Nanobody variants against a Rieske (2Fe-2S) protein

The target is a Rieske (2Fe-2S) protein from Planctomycetota, or possibly one domain of it.

Target sequence: MAAVNLIEATAVPTGQAAEVVANGRIFAVFNVDGQFRVIDGICPHAGGPLGKGMLRGNIVTCPWHGWQFNVESGHHCLNQRLCQKTYDSRVENNQVVIDLE

Starting nanobody, numbered sequentially rather than by an antibody scheme: QVQLQESGGGLVQAGGSLRLSCAASGRSIIDYNMGWYRQAPGKERELVATIADDGDAEYADSVRGRFTIARDNAKNTVYLQMNSLNPEDTAVYYCNALLLDRESYTFEEYWGQGTQVTVSS

In silico complex, binder last:
Amino acid sequence: MAAVNLIEATAVPTGQAAEVVANGRIFAVFNVDGQFRVIDGICPHAGGPLGKGMLRGNIVTCPWHGWQFNVESGHHCLNQRLCQKTYDSRVENNQVVIDLE
Amino acid sequence: QVQLQESGGGLVQAGGSLRLSCAASGRSIIDYNMGWYRQAPGKERELVATIADDGDAEYADSVRGRFTIARDNAKNTVYLQMNSLNPEDTAVYYCNALLLDRESYTFEEYWGQGTQVTVSS
């Protein structure tokens, strides 16, 4: 398990999303009322960038085909069988940090 | 600018069917992701079905197998076929259009004014 700095916390204001490439992987980072949520950044439909999606509350809409995911749980809003991996995050030294295996 | 007008709502007995239409004007819907939402009295608006610009459709579990969303880009219209209706389907149904600018990742979103569906037991 290794700590990975994803993005400066101040680079993602509340209500905003960011796409982050780290360790050869793509993540989506969301600031929901001061809480940073992190999920796998590739929409399972056609590979769209969830980190460039429209965030409203805990719901991100993929910019390609409009699939919607809860960023806290990772679940697709209509098809509960689809779930993006989520990552517990923290802020250290103005960095959004996750632990990767 | 896109304007959306829903129609086809009304009163229907449980077990019955209705077909809602959402006619768009102002711009073609060909590049838009379209959706139906509903809001029952005292409840939050909920997503019912979506259909992407490529025709891929998804449904809430509560309507899967009973409702079908379809788009007719030539008529600039989206439909919701609702079969096997039950009283819990009673709500105002809203059409939604979402354009996703894939270069700038900015969004345009439009809503219809809604059509009432009432399912009597």

All structures and binding effects described here are computed predictions, not measurements.

1. Is binding to the target diminished in the Asn33→Ser variant of the starting design, the initial baseline? Result: No, predicted binding is about the same. Asn33 in CDR1 rests against target His65, which the shorter serine only grazes. Binder Arg102 gains a hydrogen bond to that histidine, which may offset the loss. The change is not kept.

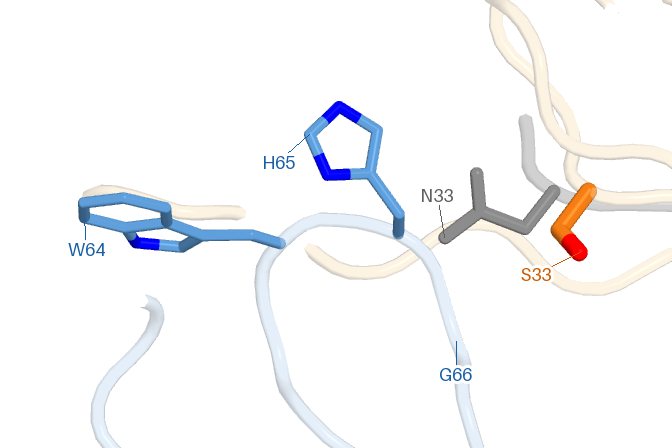
Asn33→Ser, with the old side chain in gray, the new one in orange, and target Trp64, His65 and Gly66 in blue. Throughout, dashed lines are the polar contacts of just the one model drawn; only those that persist from model to model count as bonds in the text.

2. Is there any reason to worry about binding with Ala52→Met? Result: No, it seems to leave predicted binding alone. Ala52 in CDR2 hardly reaches target His65, whereas methionine lies against it. However, binder Asn33 loses its contact with His65, and binder Glu58 and Arg64 lose theirs with target Leu78. Gain and losses may cancel, and the baseline stands.

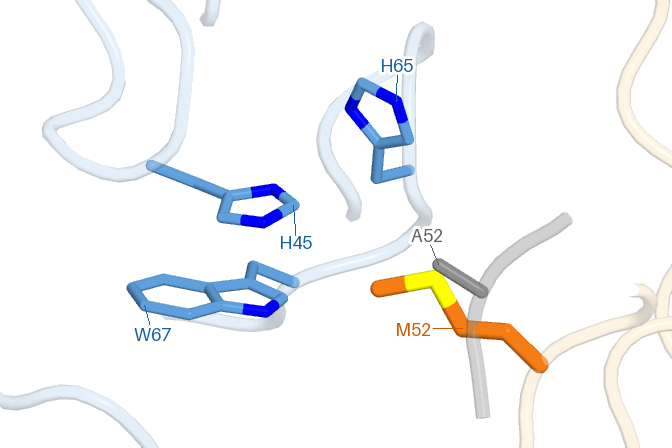
Ala52→Met beside target His45, His65 and Trp67.

3. Imagine a binder that differs from the baseline only by Tyr105→Asp. How does its affinity compare? Result: Predicted affinity is lower. Tyr105 in CDR3 lies against target Lys52 and Pro63, and the variant cannot be placed reliably on the target. A short, charged side chain probably suits the proline ring and the lysine's hydrocarbon stem poorly. Tyrosine stays.

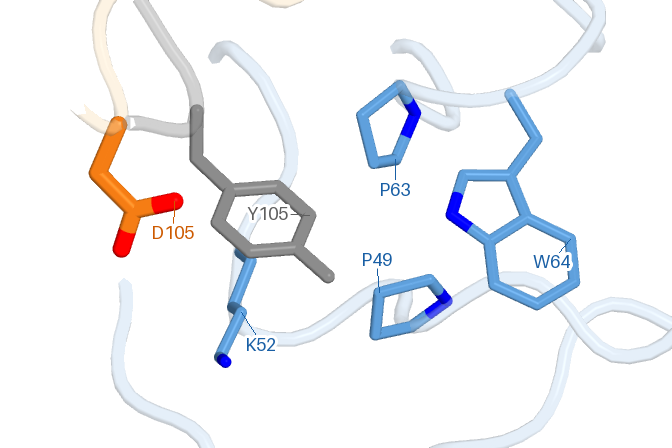
Tyr105→Asp with target Pro49, Lys52, Pro63 and Trp64.

4. If Leu98→Phe and Arg102→Asn are the only differences from the baseline, does binding remain the same? Result: No, it is predicted to decrease sharply. In the baseline's CDR3, Leu98 contacts target Met54 and Thr61, while Arg102 lies against target Trp64 and hydrogen-bonds to its backbone. The variant has no dependable bound structure. Phenylalanine may crowd its site, or asparagine may fall short of Trp64, but the effects cannot be separated. Neither is kept.

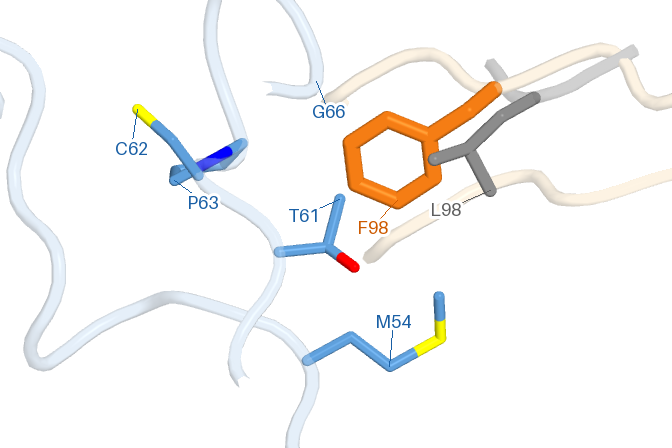
Leu98→Phe among target Met54, Thr61, Cys62, Pro63 and Gly66.

5. Is binding diminished in the Tyr105→Trp variant? Result: Yes, predicted binding is diminished. The variant's placement is too uncertain to show whether tryptophan keeps tyrosine's contacts with target Lys52 and Pro63. An aromatic ring alone is apparently not enough, and the larger one may fit poorly. The baseline is unchanged.

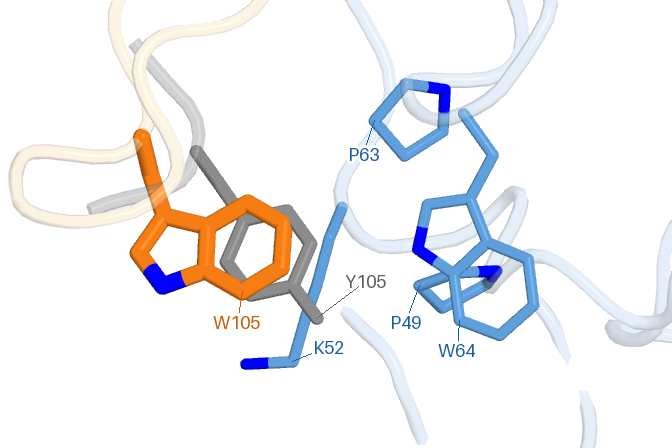
Tyr105→Trp near target Pro49, Lys52, Pro63 and Trp64.

6. Should Phe107→Asn raise any concern about binding? Result: Yes, binding is predicted to worsen. Phe107 in CDR3 covers target Gly53, Met54 and Pro63, and no clear binding arrangement emerges with asparagine. This largely nonpolar patch probably favors a broad ring over a small polar amide. Phenylalanine is retained.

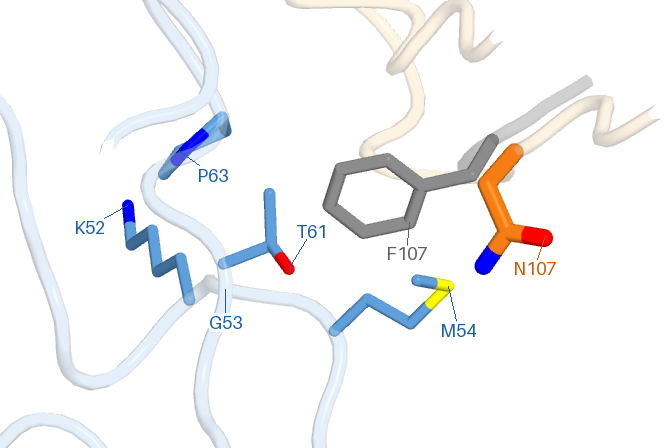
Phe107→Asn with target Lys52, Gly53, Met54, Thr61 and Pro63.

7. Suppose the baseline takes on just Asp54→Ser and Glu109→Leu. How does its affinity compare? Result: Computed affinity is far lower. Asp54 in CDR2 only brushes target His45 and His65, while Glu109 in CDR3 forms a salt bridge with target Arg56. The variant's contacts are uncertain, but leucine cannot make that charge pair. This is a plausible cause, although neither change is tested alone. Both are dropped.

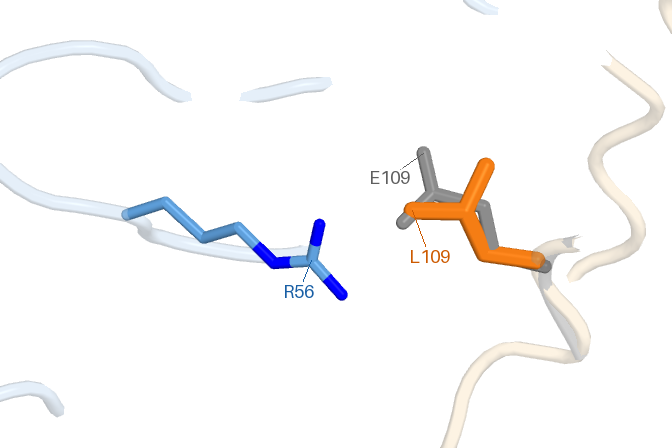
Glu109→Leu near target Arg56, with the variant laid onto the earlier design's pose.

8. With Glu58→Phe as the only difference from the baseline, does binding remain the same? Result: No, it is expected to decrease greatly. Glu58 in CDR2 sits against target Trp67, His76 and Leu78. These neighbors might seem to welcome an aromatic ring, yet the variant yields no trustworthy complex. The site may lack room for a rigid ring, or may favor the negative charge. Glutamate stays.

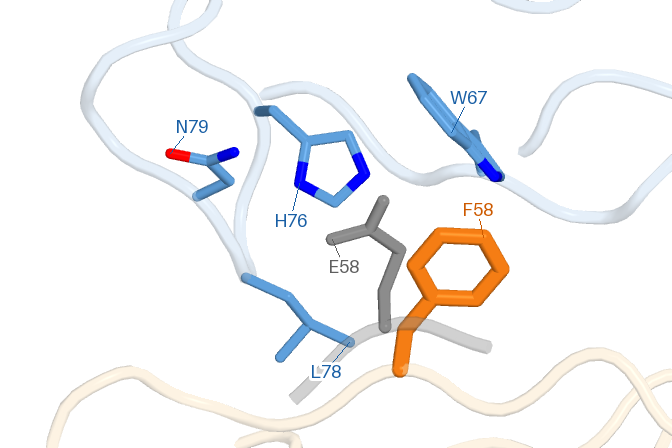
Glu58→Phe beside target Trp67, His76, Leu78 and Asn79.

9. Is binding diminished in the Tyr59→Gly variant? Result: No, it is predicted to be enhanced. Tyrosine and glycine at this CDR2 position both only skim target Leu78. Nearby, however, binder framework residue Asp61 gains a backbone-to-backbone hydrogen bond with Leu78 and a hydrogen bond to the backbone of target Gln80, while binder Phe107 loses contact with target Pro63. Removing the ring may let the neighboring backbone settle against the target loop. This variant becomes the baseline.

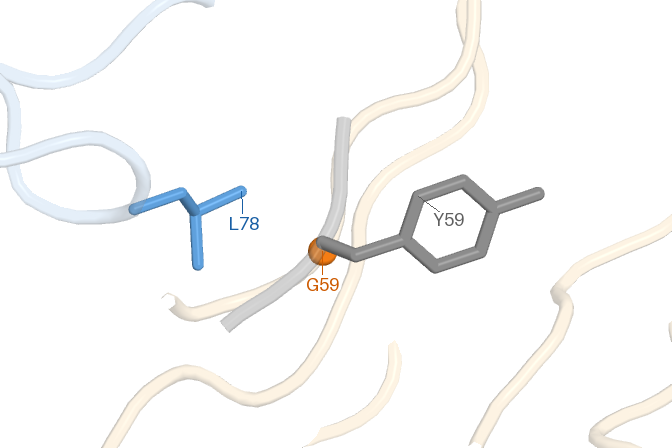
Tyr59→Gly next to target Leu78.

10. Is Glu58→Thr anything to worry about? Result: Yes, binding is predicted to worsen. In this baseline Glu58 rests against target Leu78, and threonine does too, so the contacts do not explain the decline. Glutamate's charge or reach may matter. The change is discarded.

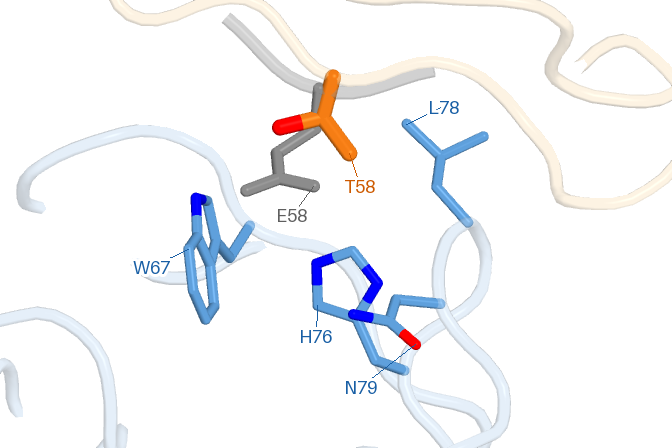
Glu58→Thr with target Trp67, His76, Leu78 and Asn79.

11. Imagine the baseline altered only by Gly59→Ser and Tyr105→Ile. How does its affinity compare? Result: Predicted affinity is higher. Serine, like glycine, scarcely meets target Leu78. Isoleucine keeps the contacts with target Lys52 and Pro63 but not the one tyrosine makes with Pro49 in this baseline. Binder Asn33 trades packing against target His65 for a hydrogen bond to its backbone, binder Leu100 gains contact with His65, and binder Phe107 reaches target Thr61. Binder Ala52 and Asp56 lose their links to target His65 and His45, respectively. A compact nonpolar residue may help CDR3 settle, but neither change can be credited alone. Both enter the baseline.

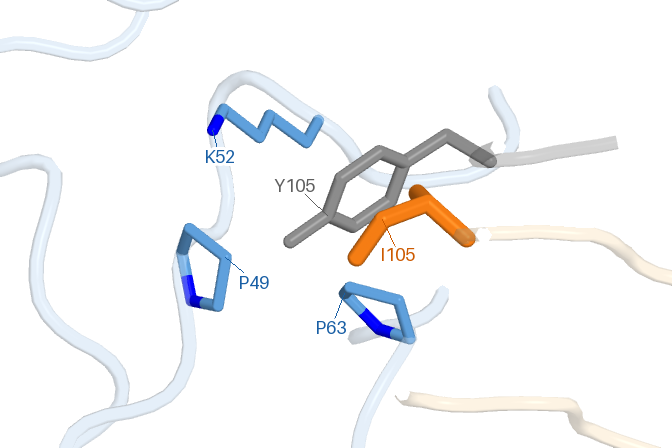
Tyr105→Ile beside target Pro49, Lys52 and Pro63.

12. If Arg102→Met is the only difference from the baseline, does binding remain the same? Result: No, modelled binding decreases steeply. Arg102 here lies against target Trp64 and His65, while methionine keeps only Trp64. Arginine's flat, charged tip can stack on aromatic rings and donate hydrogen bonds, which a nonpolar chain probably cannot make up for. Arginine stays.

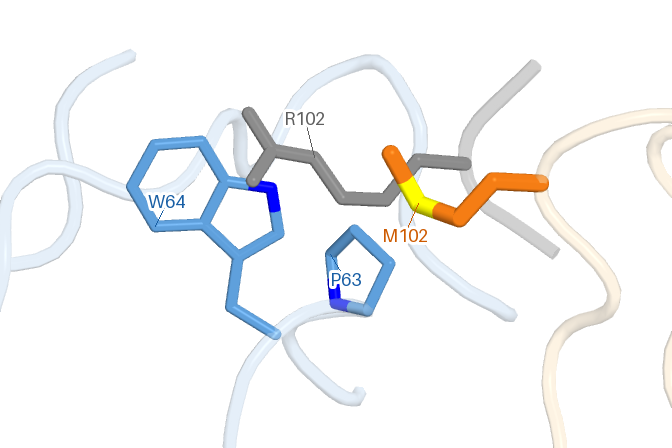
Arg102→Met near target Pro63 and Trp64, with the old binder laid onto the new pose.

13. Is binding diminished in the variant carrying Glu58→Trp and Ile105→Tyr? Result: Yes, predicted binding is greatly diminished. In the baseline, Glu58 contacts target Leu78, and Ile105 contacts target Lys52 and Pro63. How the variant sits is unresolved. The outcome of Glu58→Phe casts suspicion on tryptophan, though the return to tyrosine may contribute. Neither change is adopted.

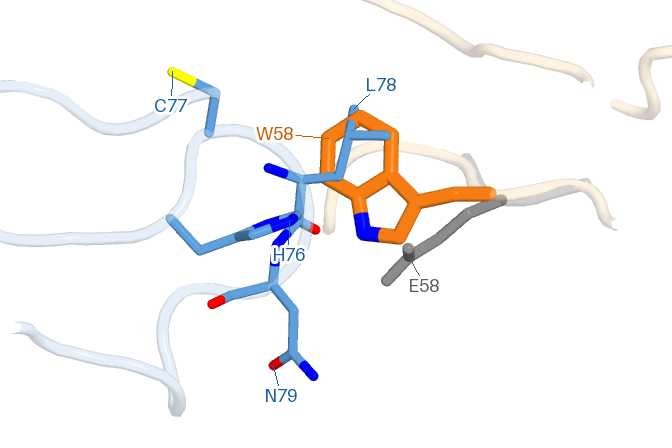
Glu58→Trp with target His76, Cys77, Leu78 and Asn79, the variant superimposed on the earlier design's pose.

14. Is there cause for concern about binding with Phe107→Leu? Result: Yes, binding is predicted to worsen severely. Phe107 now spans target Gly53, Met54, Thr61, Cys62 and Pro63, and the leucine variant finds no convincing fit. Since both polar asparagine and nonpolar leucine fare worse, the ring's size and flatness probably matter. The baseline stands.

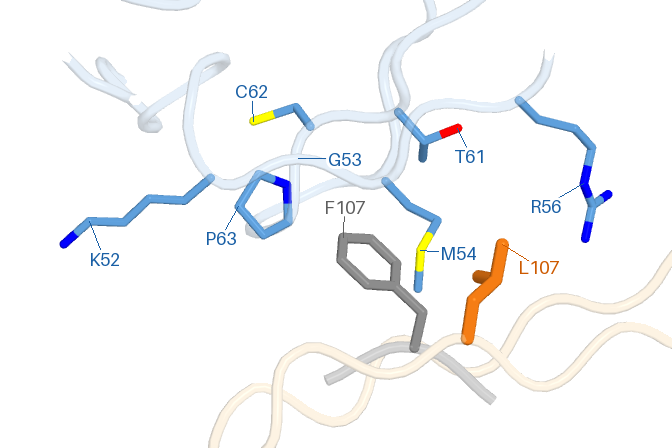
Phe107→Leu among target Lys52, Gly53, Met54, Arg56, Thr61, Cys62 and Pro63.

15. Picture a binder that differs from the baseline only by Glu58→Tyr. How does its affinity compare? Result: Expected affinity is much lower. Glu58 leans on target Leu78, while the variant cannot be positioned with confidence. Every aromatic tried here accompanies a large decline and threonine a plain one, suggesting that bulk adds to the cost of losing glutamate. The change is not kept.

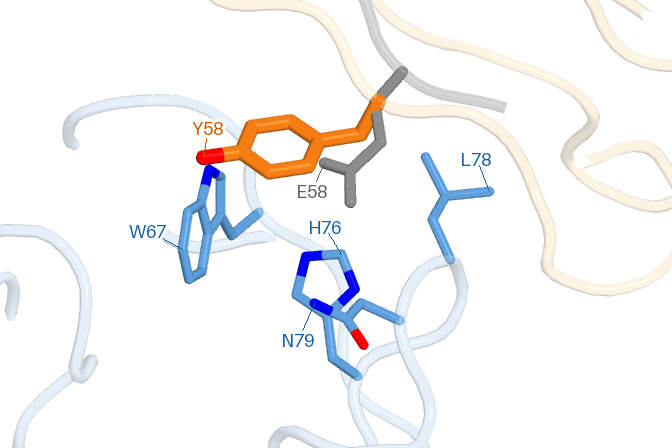
Glu58→Tyr beside target Trp67, His76, Leu78 and Asn79.

16. If Ala52→Glu is the sole difference from the baseline, does binding remain the same? Result: No, it is predicted to increase. Ala52 has no consistent target contact in this baseline, and glutamate just reaches target His65 and Trp67. Such light contact does not explain the gain, though a polar interaction with their ring NH groups is conceivable. Glu52 joins the baseline.

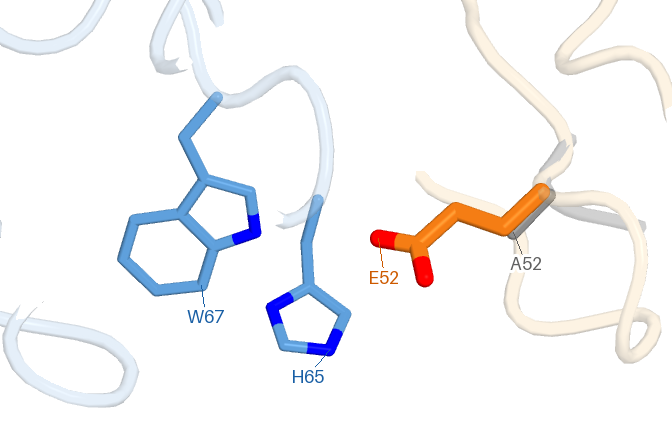
Ala52→Glu near target His65 and Trp67.

17. Is binding diminished in the Glu52→Leu variant? Result: Yes, computed binding is diminished. Leucine still grazes target His65 but no longer reaches Trp67, and binder Leu100 loses its contact with target Pro63. Together with the neutral Ala52→Met change, this suggests that glutamate's advantage comes from its charge or polarity rather than from filling space. Glutamate stays.

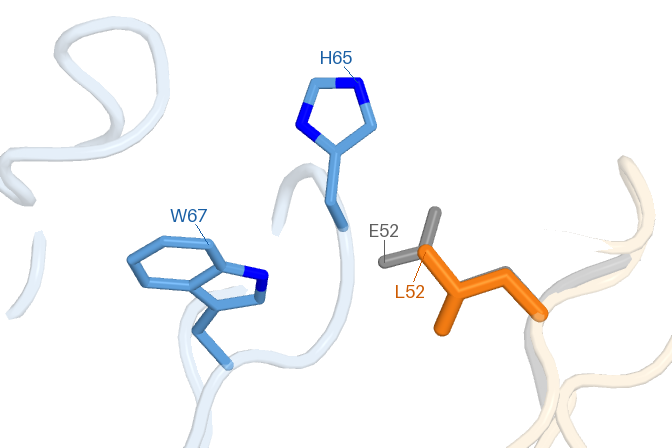
Glu52→Leu with target His65 and Trp67.

18. Should Glu52→Met together with Ala57→Thr prompt any worry about binding? Result: Yes, binding is predicted to be far worse. Methionine keeps glutamate's faint contact with target His65 but not with Trp67, and CDR2 position 57 makes no lasting target contact as either residue. Losing glutamate may contribute, but the changes are not separated, and the contacts do not account for so large a drop. Neither is kept.

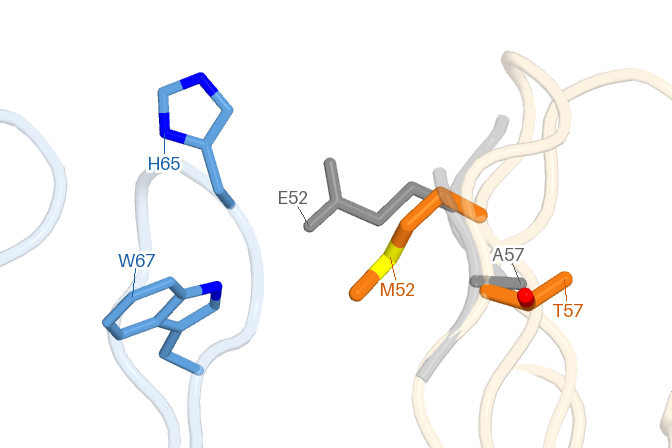
Glu52→Met and Ala57→Thr with target His65 and Trp67.

The best design is variant 16, which differs from the start by Ala52→Glu, Tyr59→Ser and Tyr105→Ile. It is predicted to bind far better than the starting nanobody, with moderate confidence in the modelled interface.

Final sequence: QVQLQESGGGLVQAGGSLRLSCAASGRSIIDYNMGWYRQAPGKERELVATIEDDGDAESADSVRGRFTIARDNAKNTVYLQMNSLNPEDTAVYYCNALLLDRESITFEEYWGQGTQVTVSS

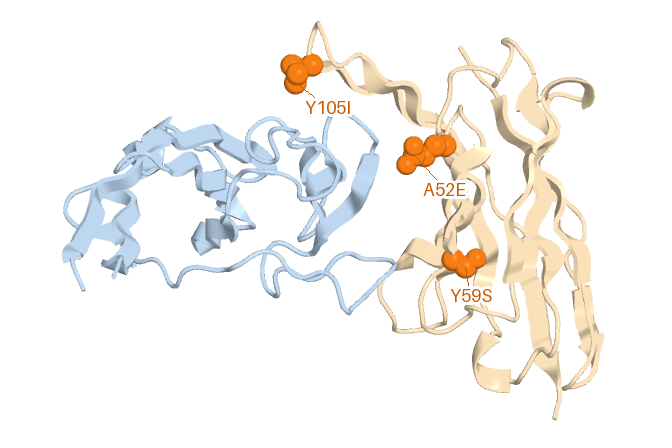
The whole final complex, with the target in pale blue, the binder in pale orange and the side chains that differ from the start as orange spheres.

Against this target, the predictions favor a CDR3 that covers the surface around target Pro63. That means a flat aromatic ring at binder position 107, arginine at 102 against target Trp64 and His65, and probably a compact nonpolar residue at 105. Binder Leu100 adds packing, and binder Glu109 pairs with target Arg56, though neither is tested alone.

Along the target's Leu78 loop, the predictions favor glutamate at binder position 58 and a small residue at 59, with binder Asp61 hydrogen-bonding to the target backbone. Glutamate is also preferred at binder position 52. Binder Leu47 and Thr50 against target Leu78, and binder Tyr37 bonded to target Gln68, are supporting contacts that remain untested.

The predictions disfavor aromatics or threonine at binder position 58, aspartate or tryptophan at 105, smaller side chains at 107, and nonpolar replacements for Glu52 or Arg102.